# Supplementary note: single and paired edits to a 63-residue minibinder against a glutaredoxin family protein

## The site and the starting design

The site poses a mixed chemical problem. A mostly polar helix offers only a little greasy surface, the loop after it carries charges of both signs, and a second helix adds another basic and another acidic group. A binder has to bury the few hydrophobic patches while matching the charges around them.

The target is a glutaredoxin family protein from an Acidobacteriota bacterium; the sequence may be one domain of it. Glutaredoxins are small proteins best known for thiol-disulfide chemistry.

Target sequence: MSHLTCQFIYNSAQRETPLPSSGFAIDLAHQPQSAHQLIKLGFSPRKDLPIVLLTDAAGKLRVVGLRLSPEEAELLVHGRAFAQGELMLYSATWCPECRRVKERLAEAEIPYAEVDLDTDVRAEALVIEHSGGRRVVPTLKFDDRLYVFNPDPSLLARLLDSAPPVPALDGNPGGS

Starting binder sequence: STQEERYMREFLRIKMKDYSKSQLRNIKRRHKLKSDKELYEWLKENYAMDFEYWLKKKRAREQ

Folding the sequences together gives this model.
């Protein structure tokens, strides 16, 4: 398994926050200048905490988790995920790694929407910003809380073992 | 205060040097900010603690 460095970012002045069992904890109440890093990635230190960042040995951001529960944070600091909600796949026209991910999702019968970065300027800007400056494909987004940037097969398998929720089947969401 | 507002403008000017014009547009779009005035207020809120830290250091150095 590839080694990932974990940062857990929170704000004790904002709310009481249990710390996960691993990772480098950063408390914005004591290191407030770290807010700049989060804002540069497109996140809000006010609204998106706590955050986990997983970075590989080459210094590339691989996983971002936002607004995490203690249970979700504990999973992420160990390289596991809480793949919940709607899945969006950010891809490109020619992309062997994207094909591999699509095959794995199809095999697992996991539904997803796809956005092609070659034709969607806003999606491209989002991926570049949230990844720390890279136009990276494939990128997986679960709702707007978990981002995964070009996962290797081992990381992808661990993320998918936390089976995504079945798409909601309700009788009347618009008529409530 | 007027002095604190001038310091806030100075602080944000320094921080915004790390942003391209496209990055600032992306912040506005992502956070549904309709104007540069709304962007400025959003930055003030999200940088508030960093600003207070910076201001304390600035005042200590200027004594």
């Amino acid at each position: 398994m590839s080694h990932l460095t974990c940062q857990f970012i929170y704000n004790s002045a904002q709310r009481e926050t249990p710390l996960p069992s691993s990772g480098f904890a950063i408390d914005l109440a004591h290191q407030p200048q770290s807010a700049h890093q989060l804002i540069k990635l497109g996140f809000s230190p006010r609204k998106d905490l706590p955050i986990v960042l997983l970075t590989d040995a080459a210094g590339k951001l691989r996983v971002v988790g936002l607004r995490l529960s203690p249970e979700e944070a504990e999973l992420l600091v160990h390289g596991r995920a809480f793949a919940q909600g709607e899945l969006m796949l950010y891809s490109a026209t020619w992309c062997p790694e994207c094909r591999r991910v699509k095959e794995r999702l199809a095999e697992a019968e996991i539904p997803y929407a796809e956005v092609d970065l070659d034709t969607d300027v806003r999606a491209e800007a989002l991926v570049i910003e949230h990844s720390g400056g890279r136009r990276v494909v494939p990128t997986l987004k679960f709702d707007d809380r978990l981002y995964v940037f070009n996962p290797d097969p081992s990381l992808l398998a661990r993320l998918l073992d936390s089976a995504p929720p079945v798409p909601a089947l309700d009788g009347n969401p618009g008529g409530s | 205060s007027t002095q604190e507002e001038r310091y806030m403008r100075e602080f944000l000017r320094i921080k915004m040097k790390d942003y391209s014009k496209s990055q600032l547009r992306n912040i506005k779009r992502r956070h549904k900010l309709k104007s540069d005035k709304e962007l400025y207020e959003w930055l003030k809120e999200n940088y508030a603690m960093d600003f207070e830290y910076w201001l304390k250091k600035k005042r200590a150095r200027e004594q």

On the target, the first helix presents P32, Q33, A35, H36, I39 and K40. The following loop runs through G42, F43, S44, P45, R46 and D48, and the second helix contributes R122, A125, L126 and E129. The binder meets them with three helices and the loop between its first two.

Everything said here about structure and binding was computed by a structure prediction model; nothing was measured at the bench. Each mutant was built on the best design so far and compared with it.

## D50N

The first edit replaced the aspartate at position 50, in the binder's helix 3, with asparagine. D50 lay against P32 and Q33 of the target.

My guess is that D50N weakens binding. The model gave no trustworthy placement for N50, so its new contacts cannot be read. The edit removed a negative charge at nearly constant size, which suggests that the charge mattered, although neither listed neighbor is charged. The starting design was kept.

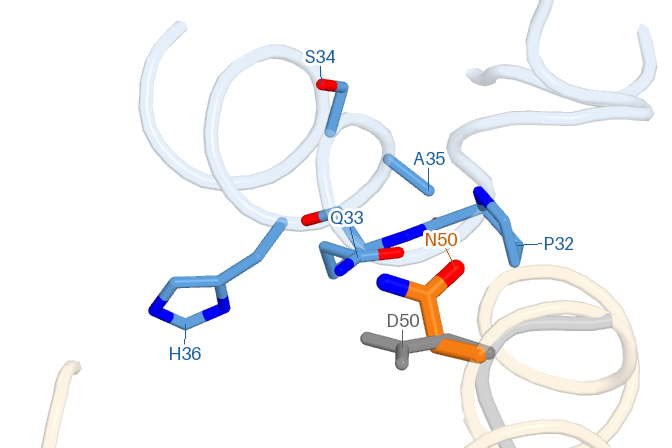
Close-up of D50N laid onto the earlier design's pose, with the old side chain in gray, the new one in orange and target residues P32, Q33, S34, A35 and H36 in blue. Throughout, dashed lines are the polar contacts of just the one model drawn; the text follows the consensus of the predictions, so the two can differ.

## Y47W

Also in helix 3, Y47 of the binder hydrogen-bonded to the target's H36 and packed against H36 and I39. The edit exchanged this tyrosine for tryptophan.

In the presence of Y47W, binding to the target appears diminished. W47 could not be placed reliably. Tryptophan keeps an aromatic surface but is bulkier and lacks tyrosine's hydroxyl, so a poorer match to H36 is a plausible cause. The starting design remained the reference.

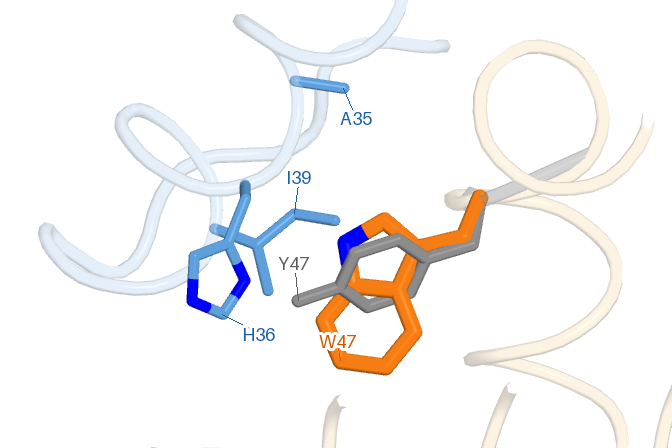
Close-up of Y47W laid onto the earlier design's pose, with target residues A35, H36 and I39.

## N26D

N26 sits in the binder's helix 2, where it made only slight contact with A125 and E129 on the target's second helix. The edit turned this asparagine into aspartate.

Engineered into the running best, the N26D mutation is predicted to loosen binding to the target. No dependable position emerged for D26. The likely reason is charge: an acid here would face the target's own acid, E129. The edit was not carried forward.

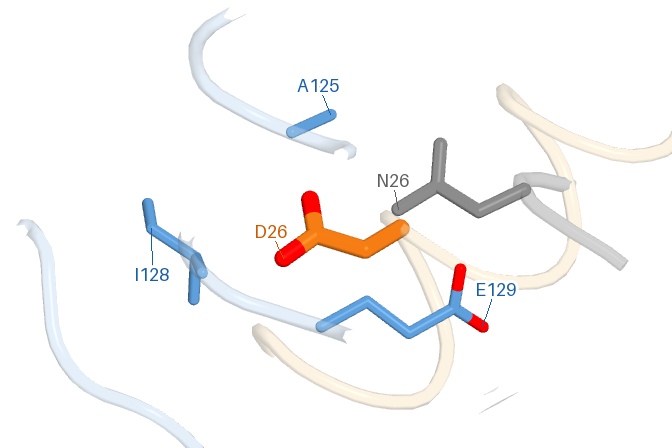
Close-up of N26D, with target residues A125, I128 and E129.

## Y53E

Y53, toward the end of helix 3, packed on the target's P32 and Q33. The edit put glutamate in place of the tyrosine.

The Y53E variant's affinity probably rises far above the running best. E53 still rested on P32 but no longer on Q33. Elsewhere, the binder's H31 gained a hydrogen bond to the backbone of G42, and N46 came to pack on I39. A charged side chain may suit this polar edge better than an aromatic ring, though the local contacts alone do not account for so large a change. Y53E became part of the best design so far.

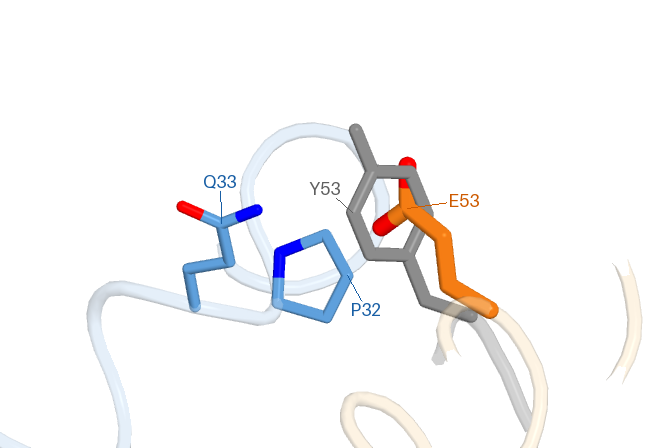
Close-up of Y53E, with target residues P32 and Q33.

## Y19R

Y19 lies in the loop between the binder's first two helices. It packed on H36, I39 and K40 of the target, and the edit made it arginine.

My guess is that Y19R weakens binding severely. The prediction offered no credible pose for R19. Arginine swaps an aromatic surface for a positive charge close to the target's K40, so repulsion and lost packing are both reasonable suspects. The design with E53 stayed in place.

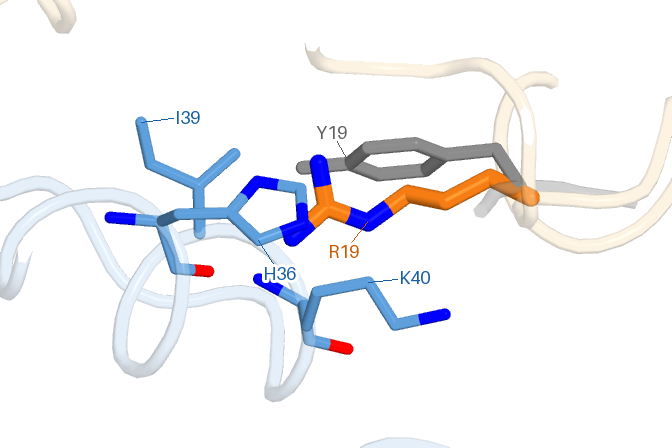
Close-up of Y19R laid onto the earlier design's pose, with target residues H36, I39 and K40.

## Q23I with Y47W

Two edits were made together. Q23, in helix 2, had slight contact with the target's K40 and became isoleucine. Y47, which bonded to H36 and packed on H36 and I39, again became tryptophan, this time beside E53.

In the presence of Q23I and Y47W, binding to the target appears greatly diminished. Neither new side chain had a position worth interpreting. Y47W had already looked unfavorable by itself in the starting design, but the pair does not show how much Q23I added. Both edits were dropped.

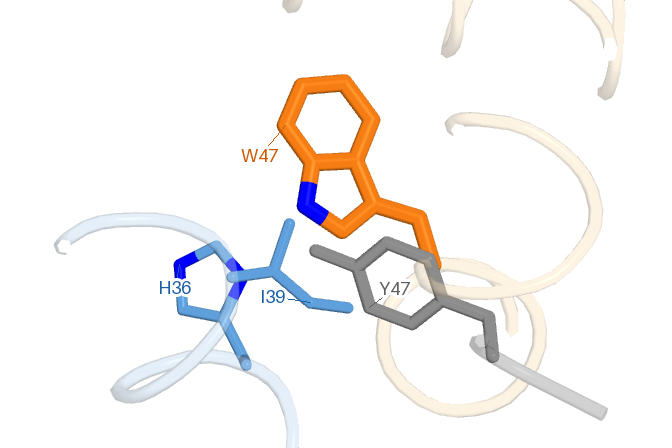
Close-up of Y47W from the paired mutant, with target residues H36 and I39.

## D18E with H31F

This mutant also carried two edits. D18, in helix 1, hydrogen-bonded to the target's H36, packed on K40 and made a further hydrogen bond to K40 through its own backbone; it became glutamate. H31, in helix 2, hydrogen-bonded to the backbone of G42 and packed on S44; it became phenylalanine.

Engineered into the running best, the D18E and H31F pair is predicted to tighten binding to the target. E18 kept both hydrogen bonds and packed on H36 instead of K40. F31 kept its packing on S44 but gave up the bond to G42, while the binder's N46 shifted its packing from I39 to S44. The gain belongs to the pair, since this mutant cannot divide it. Both edits were carried forward.

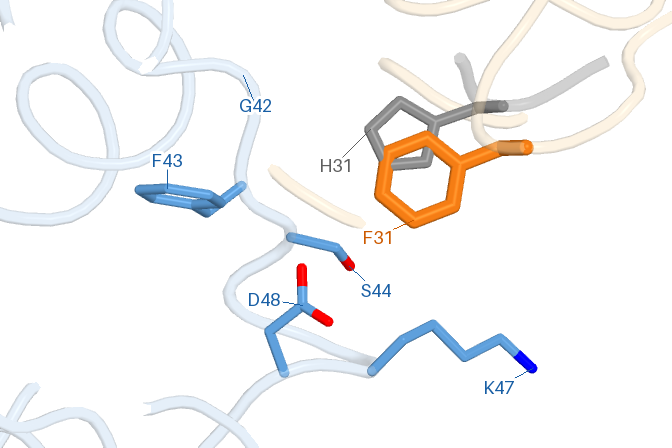
Close-up of H31F from the paired mutant, with target residues G42, F43, S44, K47 and D48.

## F31H

Position 31 was then returned to histidine while E18 stayed. Before this edit, F31 packed on the target's S44.

The F31H variant's affinity probably sinks far below the running best. H31 recovered its hydrogen bond to the backbone of G42 and still packed on S44, so the local contacts look richer, not poorer. Losses appeared elsewhere: Q23 no longer bonded to the backbone of K40, N26 left E129 and N46 left R46. With E18 present, then, phenylalanine is the favored residue, perhaps because its hydrophobic ring is cheaper to bury than a polar one. F31 was retained.

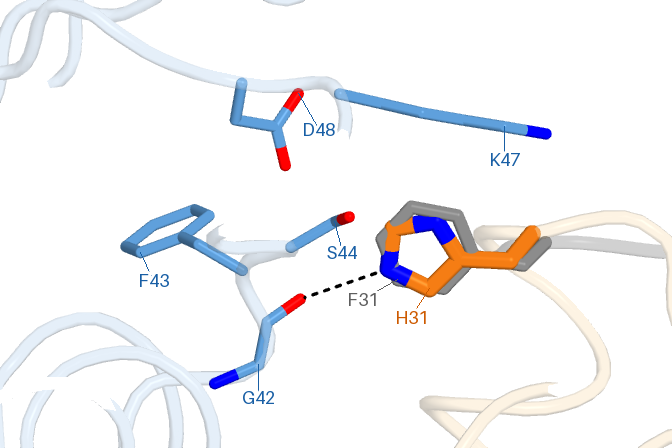
Close-up of F31H, with target residues G42, F43, S44, K47 and D48.

## N46Q

N46, in helix 3, hydrogen-bonded to the target's S44 and to the backbone of R46, and it packed on S44, P45 and R46. The edit to glutamine kept the same amide group on a longer side chain.

My guess is that N46Q weakens binding. Q46 held both hydrogen bonds and its packing on P45 and R46, but it touched I39 where N46 had packed on S44. The extra length probably fits less well, although the contact changes are too small to settle the matter. N46 was kept.

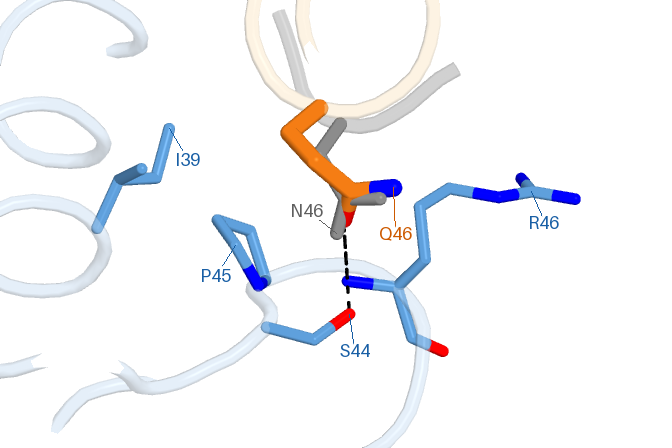
Close-up of N46Q, with target residues I39, S44, P45 and R46.

## M49I

M49, in helix 3, packed on A29 in a target loop. The edit replaced it with isoleucine, which is also hydrophobic but shorter and branched.

In the presence of M49I, binding to the target appears greatly diminished. I49 packed on P32 and lost A29. Other contacts went too: Y19 with H36, E45 with R46 and D50 with Q33. The change in side-chain shape probably disturbed the fit, since the hydrophobic character was conserved. The methionine stayed.

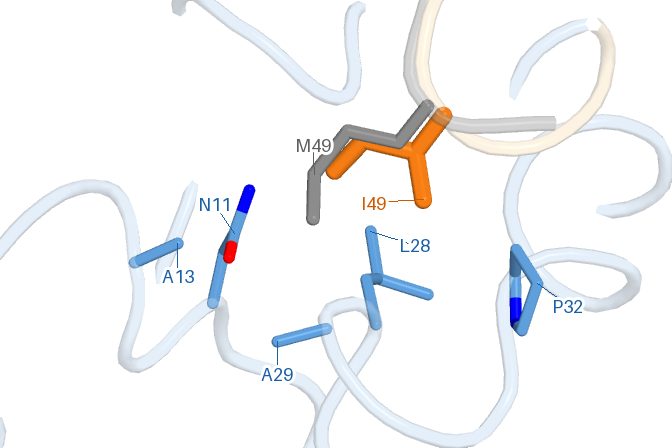
Close-up of M49I, with target residues N11, A13, L28, A29 and P32.

## Y19L

Position 19 was revisited, this time with leucine. Y19 was packing on the target's H36, I39 and K40.

Engineered into the running best, the Y19L mutation is predicted to tighten binding to the target. L19 packed on the same three residues. Nearby, E18 lost its packing on H36 and its backbone hydrogen bond to K40, so the contact list does not explain the gain. A compact hydrophobic side chain may simply suit I39 better than a larger ring with a polar hydroxyl. Y19L joined the best design so far.

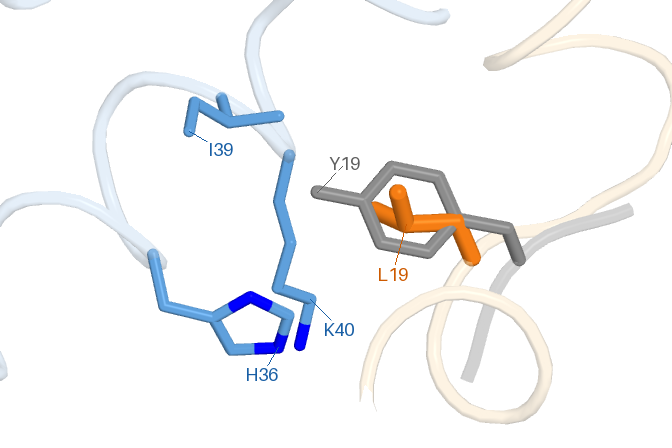
Close-up of Y19L, with target residues H36, I39 and K40.

## E45M

E45, in helix 3, packed on the target's R46, a pairing of opposite charges. The edit substituted methionine, which is uncharged.

The E45M variant's affinity probably sinks far below the running best. The model was unsure where M45 belongs. Losing the acid opposite R46 is the simplest explanation. E45 was kept.

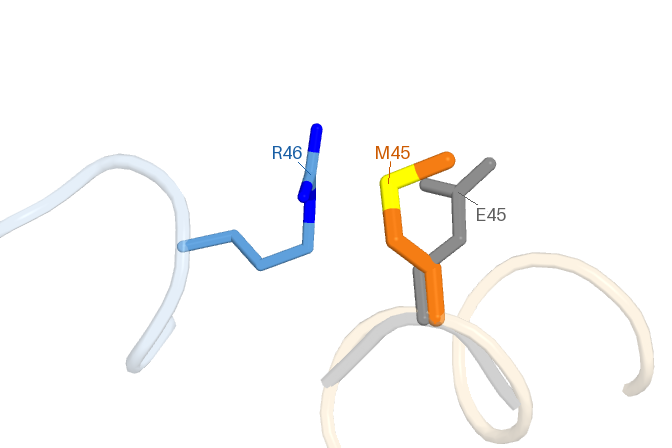
Close-up of E45M laid onto the earlier design's pose, with target residue R46.

## E53D

The glutamate at position 53 packed on the target's P32. Here it was shortened to aspartate, which preserves the negative charge.

My guess is that E53D leaves binding essentially unchanged. D53 packed on P32 just as E53 had. The shared acidic group fits this result, and side-chain length seems to matter little here. With nothing gained, E53 stayed in the best design so far.

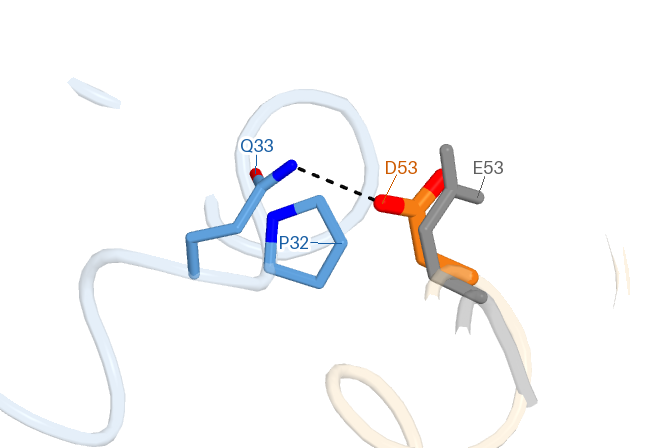
Close-up of E53D, with target residues P32 and Q33.

## R29E with F31K

Two helix 2 residues changed together. R29 packed on the target's R122 despite their like charges, and it became glutamate. F31 packed on S44 and became lysine.

In the presence of R29E and F31K, binding to the target appears greatly diminished. Neither replacement settled into a readable position. Putting a charged lysine where a hydrophobic ring had packed is a likely liability, but the pair leaves the separate effect of R29E unknown. Neither edit was adopted.

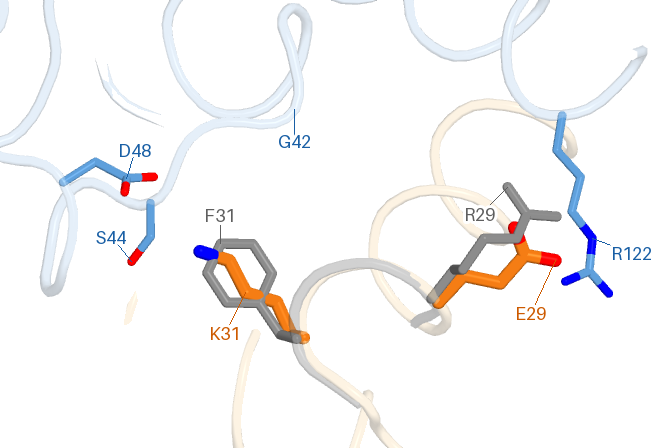
Close-up of R29E and F31K laid onto the earlier design's pose, with target residues G42, S44, D48 and R122.

## N26R

By this stage N26 both hydrogen-bonded to and packed on the target's E129. The edit installed arginine, much larger and positively charged.

Engineered into the running best, the N26R mutation is predicted to loosen binding to the target substantially. R26 had no well-defined location. Its charge should have attracted E129, so size is the likelier problem. N26 remained.

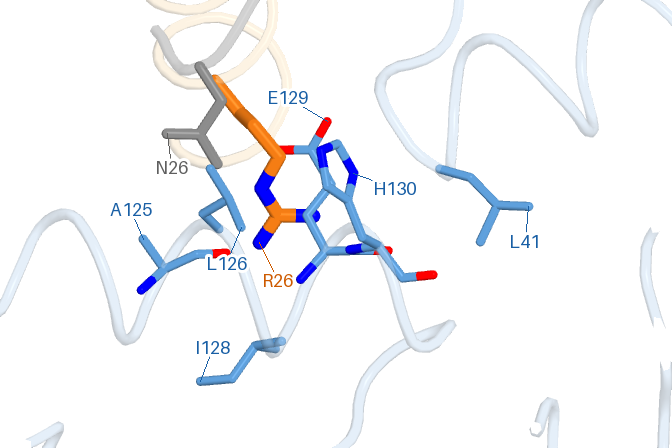
Close-up of N26R laid onto the earlier design's pose, with target residues L41, A125, L126, I128, E129 and H130.

## K15E

K15, in helix 1, had only slight contact with the target's H36. The edit reversed its charge by introducing glutamate.

The K15E variant's affinity probably sinks far below the running best. Yet E15 formed a hydrogen bond to H36, so the visible contacts do not explain the loss. One possibility is repulsion between E15 and the binder's own E18, which also reaches H36. K15 was kept.

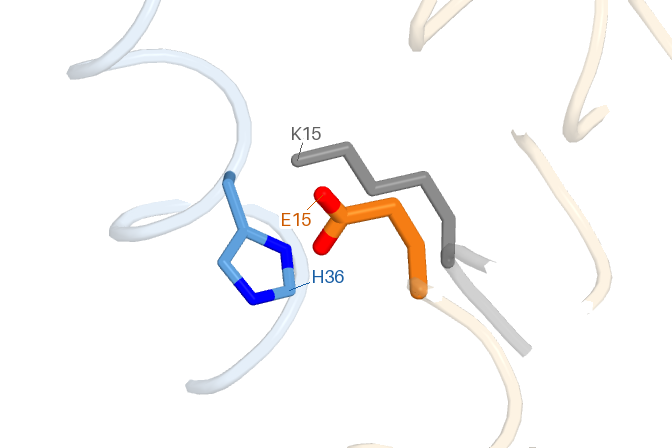
Close-up of K15E, with target residue H36.

## E45Y

Position 45 was tested again, with tyrosine replacing the glutamate that packed on the target's R46.

My guess is that E45Y weakens binding severely. Y45 was left without a reliable pose. Like methionine at this position, tyrosine cannot supply a negative charge to R46. E45 was kept once more.

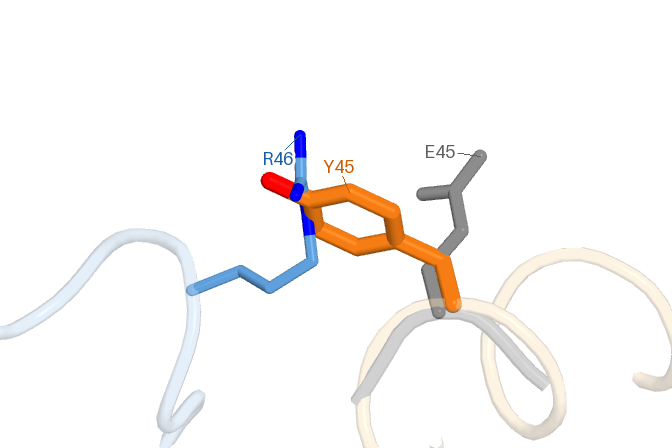
Close-up of E45Y laid onto the earlier design's pose, with target residue R46.

## E18R with R30K

The last mutant paired two edits. E18 hydrogen-bonded to the target's H36 and became arginine. R30, in helix 2, hydrogen-bonded to the backbone of G42 and formed a salt bridge with D48, with the like-charged R67 close by; it became lysine.

In the presence of E18R and R30K, binding to the target appears greatly diminished. The model could not place either new side chain with confidence. E18R replaces an acid with a base, whereas R30K keeps the charge but loses arginine's wider hydrogen-bonding group. Either could contribute, and the pair cannot say which dominates. Both were set aside.

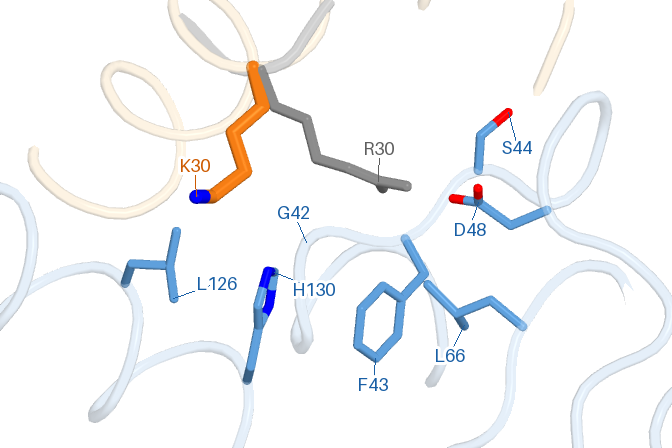
Close-up of R30K from the paired mutant, laid onto the earlier design's pose, with target residues G42, F43, S44, D48, L66, L126 and H130.

## The best design

The best design overall carries D18E, Y19L, H31F and Y53E, and it is predicted to bind far better than the starting design.

Final binder sequence: STQEERYMREFLRIKMKELSKSQLRNIKRRFKLKSDKELYEWLKENYAMDFEEWLKKKRAREQ

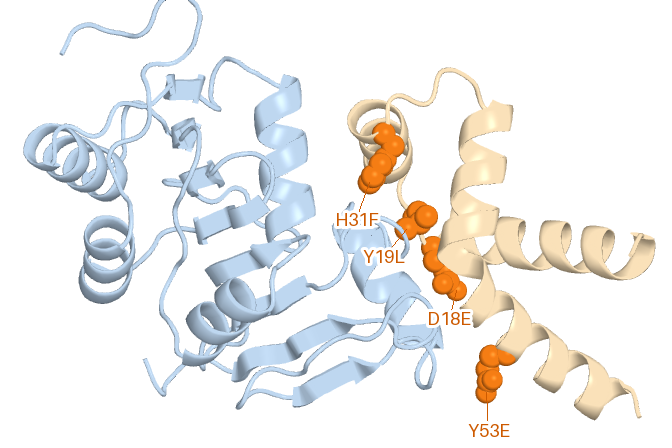
The whole final complex, with the target in pale blue, the binder in pale orange and the side chains that differ from the start shown as orange spheres.

## What this target wants from a binder

The predictions favor a small hydrophobic core with carefully placed polar groups around it. At position 19, facing H36, I39 and K40, leucine was preferred to tyrosine, and arginine was strongly disfavored. At position 31, beside S44, phenylalanine was clearly preferred to histidine; lysine also looks unwise, though it was tried only alongside R29E. Methionine at 49 should stay, since even isoleucine was costly. W42, which packs on I39 and S44, was never varied.

Acids are favored at three helix 3 positions. Position 45 wants glutamate opposite R46, and neither methionine nor tyrosine replaced it. Position 50 favors aspartate over asparagine. Position 53 accepts glutamate or aspartate, with glutamate far ahead of tyrosine. An acid at 18 can reach H36, but its own contribution was never isolated from its partner edits. More acid is not always better, as K15E showed.

Some positions appear to need a particular shape. Asparagine is favored at 26, near E129, over both aspartate and arginine, and at 46 over the longer glutamine. Tyrosine at 47 serves H36 and I39 better than tryptophan. Arginine at 30 is worth keeping for G42 and D48, although its replacement was tested only in a pair, and the evidence on positions 23 and 29 is similarly tangled.

The predictions therefore advise against adding positive charge near K40, removing the acid opposite R46, or enlarging the polar residues that already fit. They also warn against counting contacts alone: F31H and K15E each gained a hydrogen bond and still fared much worse.